# Side-chain swaps in a nanobody against DmsD

A glutamate, perched just past a short strand and beside a hydrophobic pocket, was the landmark of this site on DmsD, a Tat proofreading chaperone from Desulfovibrio. Every structure and binding outcome described here was computed, not measured.

Target sequence: MEQEKLTQYVVALQFCSRIFQNSPDEDLLRGVIGGGLLQGFGAWACFRPSELAEKLWNGVLDPKGHAAALAAAYPAEAAQDSCRALYLDLHMDHLALFSGPQPAAAPWESVWREKDRLLFGRRTQEVRDCYREWGLAAERDGHEPEDHLGLELAFILFLVQNMGGAVASSQGQSPKAALAAFMDGHILAWAGDCLKKTSECASTVFCREMSALCCLLLGNVRALVQE

Starting nanobody: QVQLVESGGALVQPGGSLRLSCAASGFLFMFNPMRWYRQAPGKEREWVAGISRSGGSTSYEDSVKGRFTISRDDARNTVYLQMNSLKPEDTAVYYCAAAGYLVPIKNDEYAYWGQGTQVTVSS

Predicted complex (target, then binder):
């Protein structure tokens, strides 16, 4: 894969992993908006049209439209003074979507896949075991269950970054084989529904459009290991 | 692309001090926990210190605790290692690394590495 395209996948995965775990703080908003990152997404390979992403979304995804809506809502001048008001809007949206006693779009695999819809179910343990096969654990400062959307994205990021190397799991699995298996067995089994619900319930353009772009990202990442 | 460049390594006498710097280039530097590792001649690379994304949580390997301090300056995309009361056993090439939300359990090396900077503690 061309180095520039690989970098787009890496940055997109890192960004999505970050923003679904925590709302953007003021410094991040200033850097991202003021630096023009959002204006570039419409041209990125990792956000191109994906039949798989539309299947996961159960609907139409328009990458250029989603990227354009995001860019139009957050032009670079929105970051010139203070990002405090933007931060507060995104913080409140993030809380309603992902936190509290009844999050609108619960960001944990076990909630979507277990009959009791509780945290720390069988899927949480399975995901933790996947990380451990690669010598990884959630950082101690984090307080999220291992099957959180942002952590599953972080594991995908790890595998993508290592696809060109000689690294193998404790079971001898290649990063490409692990990426396909983990995506099919875990994140793709639930994240499309979660991201669609995020888009439907979001109060900000940021969360609405980033959830659609994240779904496109998942479809395009999965395609890397079929080619 | 992520690049990490360590600097500040030197020859110093026992009891001396050094400040290492690691300059990172990349739009998303502020999302990465940062870590310092070192590799002495003939030994495996070992973890030395870590700092959280916010800078509010730091951790240290037992042999350096109280002598080394890790810090970060996100405006400059730089992480620092202040090394005090240096001992000959601190002689090593020092590397910084950018970590993600998933970290190695036993210091396996999956993060980006710099070229390293040599620290030599000798009379």
């Amino acid at each position: 894969m061309e180095q520039e395209k690989l970098t787009q996948y890496v940055v997109a995965l890192q960004f999505c992993s970050r923003i679904f775990q925590n709302s953007p703080d003021e410094d991040l908003l200033r850097g991202v908006i003021g630096g023009g990152l959002l204006q570039g997404f419409g041209a990125w390979a990792c956000f191109r049209p994906s039949e798989l992403a539309e299947k996961l979304w159960n609907g139409v995804l328009d990458p250029k439209g989603h990227a354009a809506a995001l860019a139009a809502a957050y032009p670079a001048e929105a970051a010139q003074d203070s990002c405090r008001a933007l931060y507060l809007d995104l913080h409140m949206d993030h809380l309603a979507l992902f936190s509290g006693p009844q999050p609108a779009a619960a960001p944990w695999e076990s909630v979507w896949r277990e009959k009791d819809r509780l945290l720390f179910g069988r899927r949480t343990q399975e995901v933790r075991d996947c990380y451990r096969e690669w010598g990884l654990a959630a950082e101690r400062d984090g307080h999220e269950p291992e099957d959180h959307l942002g952590l599953e994205l972080a594991f995908i990021l790890f595998l993508v970054q290592n696809m060109g190397g000689a690294v193998a799991s404790s079971q001898g699995q290649s990063p490409k084989a692990a990426l396909a298996a983990f995506m099919d067995g875990h994140i793709l089994a639930w994240a499309g529904d979660c991201l669609k619900k995020t888009s439907e319930c979001a109060s900000t353009v940021f969360c609405r459009e980033m959830s659609a772009l994240c779904c496109l990202l998942l479809g395009n990442v999965r395609a890397l290991v079929q080619e | 692309q992520v690049q990490l460049v360590e600097s500040g390594g030197a020859l110093v006498q026992p009891g001396g001090s050094l400040r290492l710097s690691c300059a990172a280039s990349g739009f998303l530097f502020m999302f990465n926990p940062m870590r310092w590792y070192r590799q002495a001649p003939g030994k495996e690379r070992e973890w030395v210190a870590g700092i959280s994304r916010s800078g509010g949580s730091t951790s240290y390997e037992d042999s350096v605790k109280g002598r080394f301090t890790i810090s970060r300056d996100d405006a400059r995309n730089t992480v620092y290692l202040q090394m005090n009361s240096l001992k000959p056993e601190d002689t090593a090439v020092y590397y910084c690394a950018a970590a993600g939300y998933l970290v190695p359990i036993k210091n396996d090396e999956y993060a980006y590495w710099g070229q390293g900077t040599q620290v030599t503690v000798s009379s």

Residues are numbered sequentially along each chain, not by an antibody scheme.

That glutamate was target Glu139. In the starting model, the binder's CDR3 loop ran alongside it, with Tyr101, Val103 and Ile105 forming backbone-to-backbone hydrogen bonds to target Glu139, Ala137 and Gly135, respectively. Binder Leu102 occupied the pocket, while CDR1 lay against the target helices around Gln14 and Arg18. Each trial altered the incumbent, the best design so far, and was compared with it.

## Trial 1: Met30→Lys/Val103→Met/Pro104→Leu

Met30→Lys/Val103→Met/Pro104→Leu scored below the starting design. Binder Met30 had rested on target Leu28, Val103 had paired with target Ala137, and Pro104 had grazed target Gly135 and Leu136. The variant could not be placed reliably, so its contacts were unknown. A charge at a nonpolar contact, or a loop loosened by losing proline, may have been responsible.

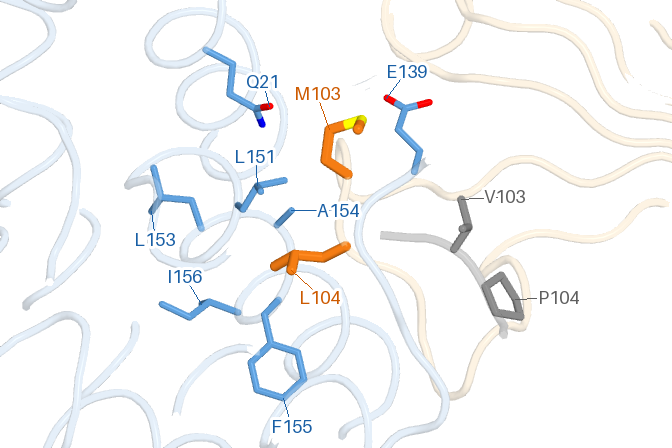
Val103→Met/Pro104→Leu overlaid on the earlier pose, with old side chains gray, new ones orange and target residues, including Gln21, Glu139 and Phe155, blue. The close-ups each come from a single predicted structure, whose polar contacts are dashed; some don't hold up in repeat predictions, and the text doesn't count them.

## Trial 2: Met30→Val/Ser52→His/Leu102→Tyr

Met30→Val/Ser52→His/Leu102→Tyr was expected to reduce affinity sharply. Binder Leu102 had nestled among target Tyr131, Leu136, Ala138, Ala154 and Phe155, whereas Ser52 had no lasting contact. No trustworthy pose emerged. Tyrosine was plausibly too bulky and polar for that pocket, although shortening binder Met30 could also have contributed.

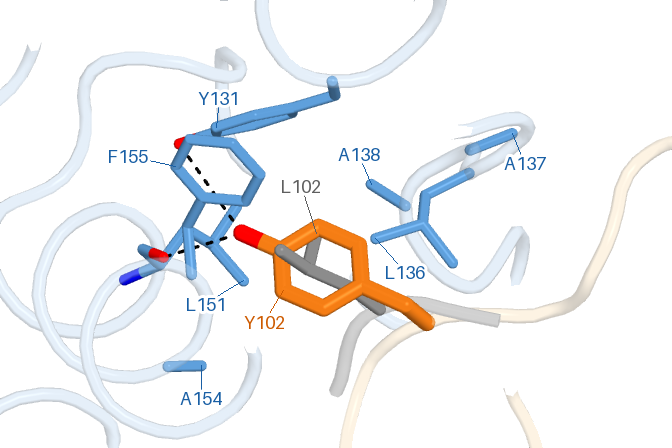
Leu102→Tyr among target Tyr131, Leu136, Ala154 and Phe155.

## Trial 3: Lys106→Arg/Tyr110→Phe

Lys106→Arg/Tyr110→Phe outperformed the incumbent in silico, and both swaps were carried forward. Binder position 106 made no persistent contact as either residue. Tyr110 had leaned on target Phe158 and Val167, yet Phe110 only brushed Phe158, so the local contacts did not explain the gain. Elsewhere, binder Val2 now met target Gln161 and binder Phe27 met target Gln14, suggesting that the nanobody had settled a little differently.

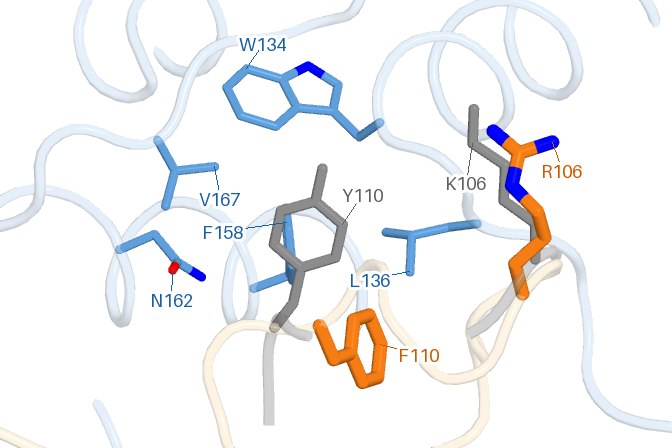
Lys106→Arg/Tyr110→Phe with target Phe158, Asn162 and Val167.

## Trial 4: Phe31→Arg/Tyr101→Lys

Phe31→Arg/Tyr101→Lys was computed to be strongly unfavorable. Binder Phe31 had covered target Gln14, Phe15, Arg18 and Leu28, while Tyr101 had lain against target Arg18 and Gln21. The variant had no dependable pose. Aromatic rings pack well against arginine, so replacing both with cations probably traded packing for repulsion.

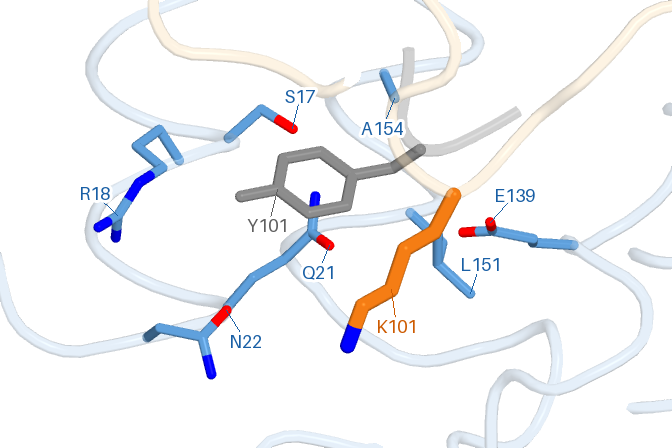
Tyr101→Lys with target Arg18, Gln21 and Glu139.

## Trial 5: Leu28→Ser/Ala99→Ile/Val103→Leu

With Leu28→Ser/Ala99→Ile/Val103→Leu, the design scored below the incumbent. Binder Ser28 kept the backbone hydrogen bond to target Gln14 but lost leucine's packing against target Val11. Binder Leu103 reproduced valine's contacts with target Ala137 and Glu139, and position 99 had no stable partner before or after. The lost hydrophobic contact was the likeliest cause, since serine is small and polar.

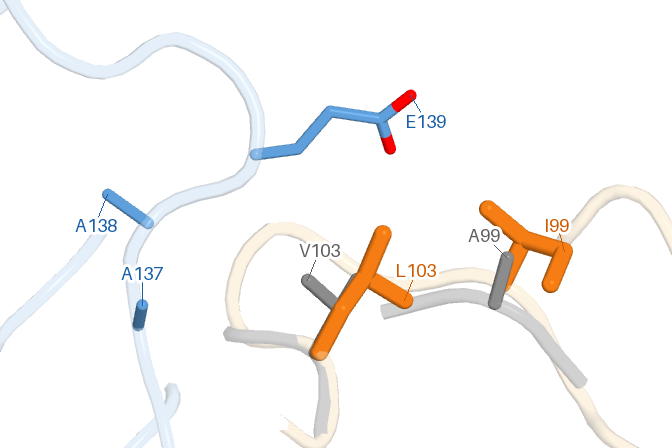
Ala99→Ile/Val103→Leu with target Ala137, Ala138 and Glu139.

## Trial 6: Gly56→Arg/Leu102→Gly/Pro104→Val

In silico, Gly56→Arg/Leu102→Gly/Pro104→Val underperformed by a wide margin. Binder Gly56 had made no regular contact, but Leu102 had filled the pocket, and glycine has no side chain to take its place. Because the variant's placement was uncertain, an empty pocket and a floppier CDR3 remained inferences.

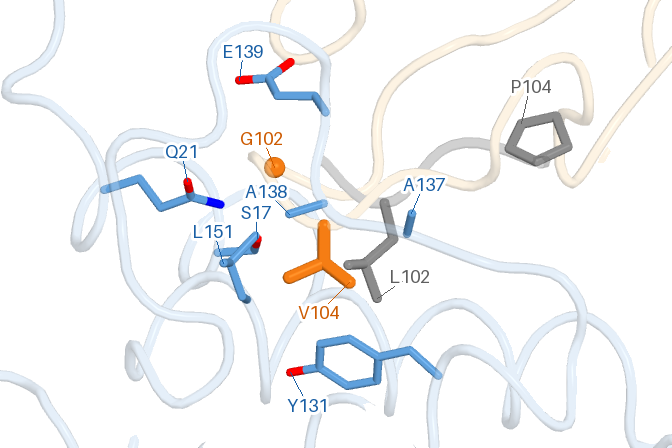
Leu102→Gly/Pro104→Val superimposed on the earlier pose, with target Tyr131, Ala138 and Leu151.

## Trial 7: Leu28→Ser/Pro104→Val

A large reduction in affinity was expected from Leu28→Ser/Pro104→Val. The binder gave up the leucine that had touched target Val11 and the proline that had skimmed target Gly135 and Leu136, and no convincing complex resulted. The same serine had accompanied a smaller setback in trial 5, hinting that proline mattered by restraining the backbone.

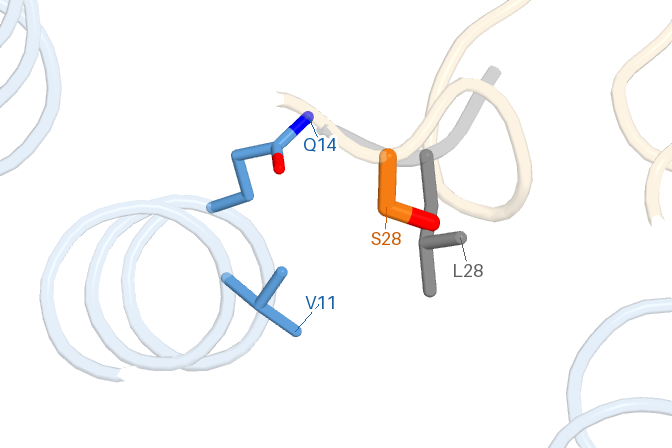
Leu28→Ser with target Val11 and Gln14.

## Trial 8: Leu102→Gly/Pro104→Val

Leu102→Gly/Pro104→Val scored far below the incumbent. This repeated trial 6 without the arginine at binder position 56 and again left the pose unresolved. The two CDR3 swaps were therefore sufficient for a large loss, presumably by removing pocket packing and loop rigidity together.

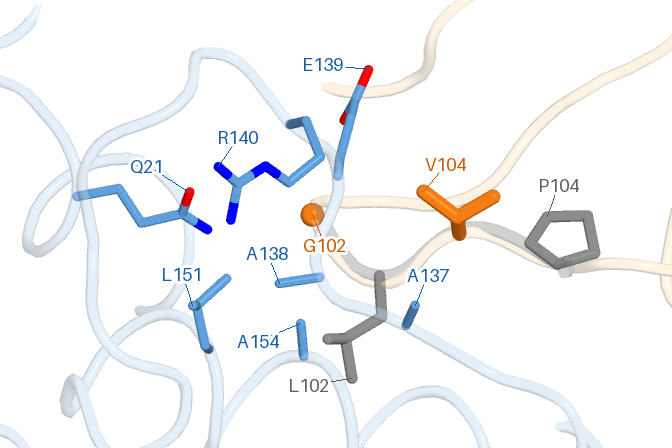
Leu102→Gly/Pro104→Val with target Ala137, Ala138 and Ala154.

## Trial 9: Met30→Ile/Pro33→Lys/Leu102→Gly

The computed effect of Met30→Ile/Pro33→Lys/Leu102→Gly was highly unfavorable. Binder Met30 had contacted target Leu28, while Pro33 had no consistent partner. No new contacts could be read with confidence. Removing the pocket leucine was again the leading suspect, and it could have masked any effect of the other swaps.

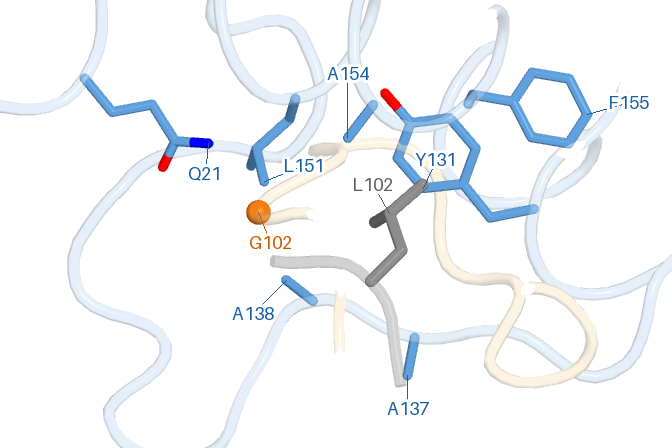
Leu102→Gly overlaid on the earlier pose, with target Tyr131, Ala154 and Phe155.

## Trial 10: Leu28→Ser/Leu102→Gly/Val103→Leu

Leu28→Ser/Leu102→Gly/Val103→Leu greatly underperformed the incumbent in silico. It removed the side chains that had met target Val11 and the pocket, and yielded no credible pose. Trial 5 had stayed in place with the same swaps at binder positions 28 and 103, which pointed toward Gly102 as the greater liability.

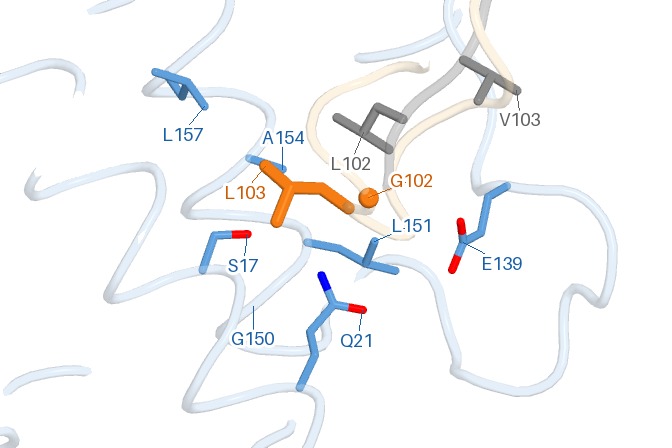
Leu102→Gly/Val103→Leu laid over the earlier pose, with target Glu139, Leu151 and Ala154.

## Trial 11: Met30→Asp/Tyr101→Thr/Leu102→Ile

Met30→Asp/Tyr101→Thr/Leu102→Ile was expected to reduce affinity substantially. Without a reliable model of the complex, several explanations stayed open. Aspartate brought charge where methionine had met target Leu28, and threonine lacked tyrosine's reach toward target Arg18 and Gln21. Isoleucine, though hydrophobic, branches nearer the backbone than leucine and may have fitted the pocket poorly.

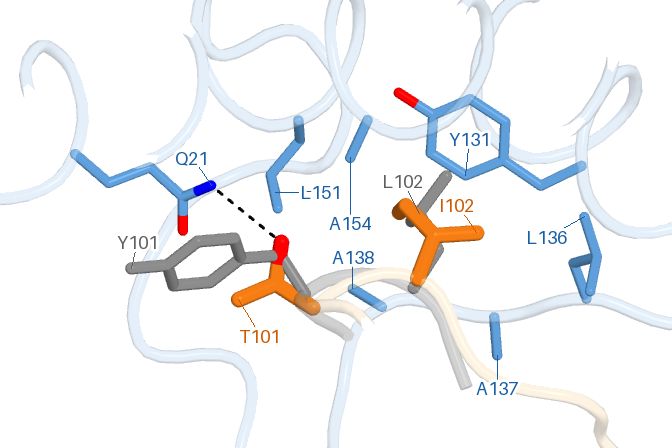
Tyr101→Thr/Leu102→Ile with target Gln21, Tyr131 and Leu136.

## Trial 12: Phe31→Trp/Leu102→Tyr/Ala111→Asn

The variant carrying Phe31→Trp/Leu102→Tyr/Ala111→Asn scored far below the incumbent. Binder Ala111 had only grazed target Asn162, but Phe31 and Leu102 had been closely surrounded, and both were enlarged. The pose became uncertain. Crowding was a reasonable guess, consistent with the other appearance of Tyr102, in trial 2.

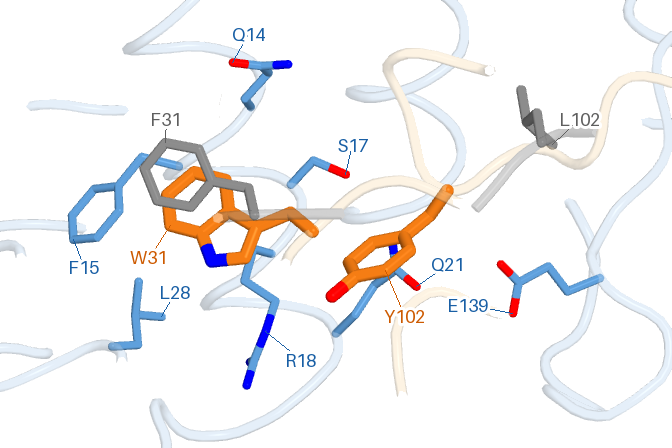
Phe31→Trp/Leu102→Tyr with target Gln14, Phe15, Arg18 and Leu28.

## Trial 13: Pro33→Lys/Ala99→Ile/Val103→Leu

Pro33→Lys/Ala99→Ile/Val103→Leu was expected to enhance affinity, and this variant became the incumbent. Where proline had offered no steady contact, binder Lys33 formed a salt bridge with target Glu139, its long chain carrying a positive charge to the carboxylate. Binder Leu103 preserved the backbone bond to target Ala137 and the packing against Glu139, while Ile99 gained no lasting contact.

The swaps at 99 and 103 had also appeared in trial 5, so the salt bridge was an attractive explanation, though it was never tested alone. Lys33 had not rescued trial 9, perhaps because it helped only when the pocket was filled.

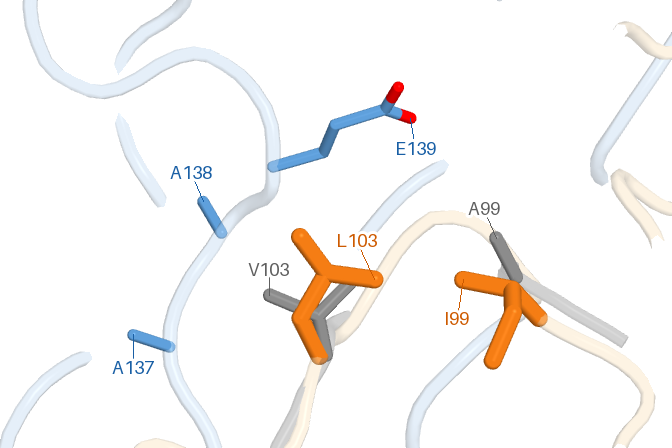
Ala99→Ile/Val103→Leu with target Ala137, Ala138 and Glu139.

## Trial 14: Phe31→Met/Tyr101→Met/Leu103→Gly

Phe31→Met/Tyr101→Met/Leu103→Gly was computed to be unfavorable. Both methionines kept the partners of the rings they replaced, and Met101 also reached target Ser17. Binder Gly103 still paired with target Ala137, but exchanged packing against Glu139 for a backbone hydrogen bond to it.

Target Glu139 also lost a salt bridge from binder Arg53 and gained one from Arg35, while binder Ile105 and Phe110 picked up target Ala137 and Val167, respectively. These contacts did not readily explain the decline; the greater flexibility of methionine and glycine may have carried a cost.

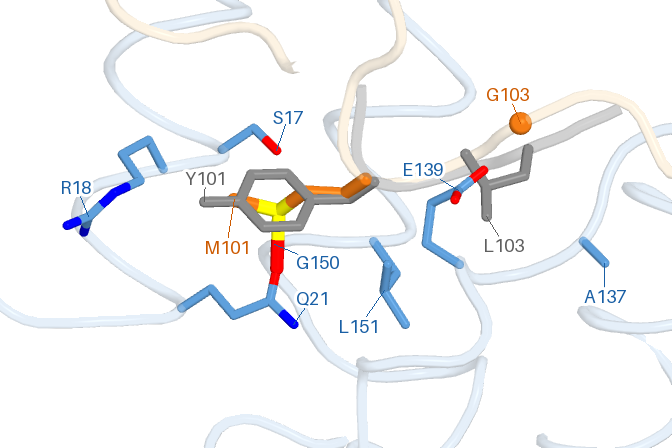
Tyr101→Met/Leu103→Gly with target Ser17, Arg18, Gln21 and Glu139.

## Trial 15: Gly26→Ser/Phe31→Ile/Tyr101→His

Gly26→Ser/Phe31→Ile/Tyr101→His underperformed severely in silico. Binder Gly26 had lightly touched target Gln3, Thr7 and Val10, while Phe31 and Tyr101 had both pressed against target Arg18. The variant found no well-defined position. Isoleucine and histidine probably covered that surface less well, though a cost from serine could not be excluded.

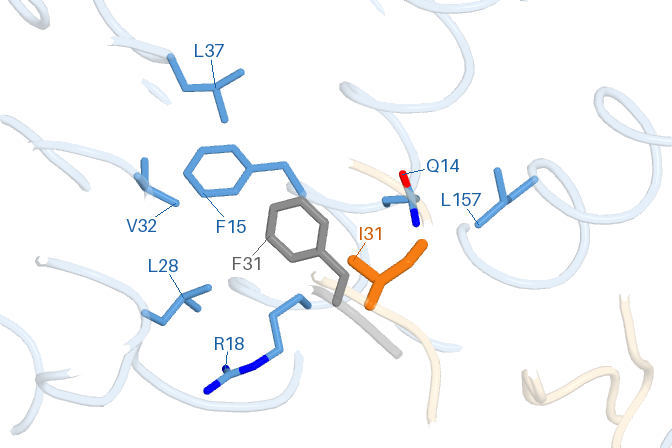
Phe31→Ile superimposed on the earlier pose, with target Gln14, Phe15, Arg18 and Leu28.

## The resulting design

The best design came from trial 13 and combined Pro33→Lys/Ala99→Ile/Val103→Leu with Lys106→Arg/Tyr110→Phe. It scored far above the start, although its interface was predicted with only moderate confidence.

Final sequence: QVQLVESGGALVQPGGSLRLSCAASGFLFMFNKMRWYRQAPGKEREWVAGISRSGGSTSYEDSVKGRFTISRDDARNTVYLQMNSLKPEDTAVYYCAAIGYLLPIRNDEFAYWGQGTQVTVSS

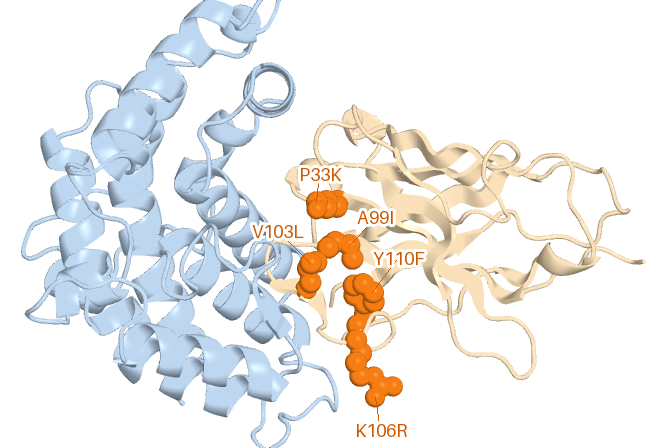
The whole final complex, with the target pale blue, the binder pale orange and side chains that differ from the start as orange spheres.

## What this target wanted from a binder

The predictions favored leucine at binder position 102 for the hydrophobic pocket, and aromatic Phe31 and Tyr101 around target Arg18. Binder positions 101, 103 and 105 paired through their backbones along the target strand, with either valine or leucine suiting 103. In CDR1, nonpolar Leu28 covered target Val11 and polar Asn32 hydrogen-bonded to target Gln14. Positive charge was favored beside target Glu139, where binder Lys33 and Arg53 supplied it.

Because swaps always came in groups, the cautions for single positions remained inferences. The predictions argued against emptying or reshaping the pocket anchor at binder position 102, replacing the rings at 31 and 101 (especially with cations), putting serine at 28 or charge at 30, and giving up Pro104.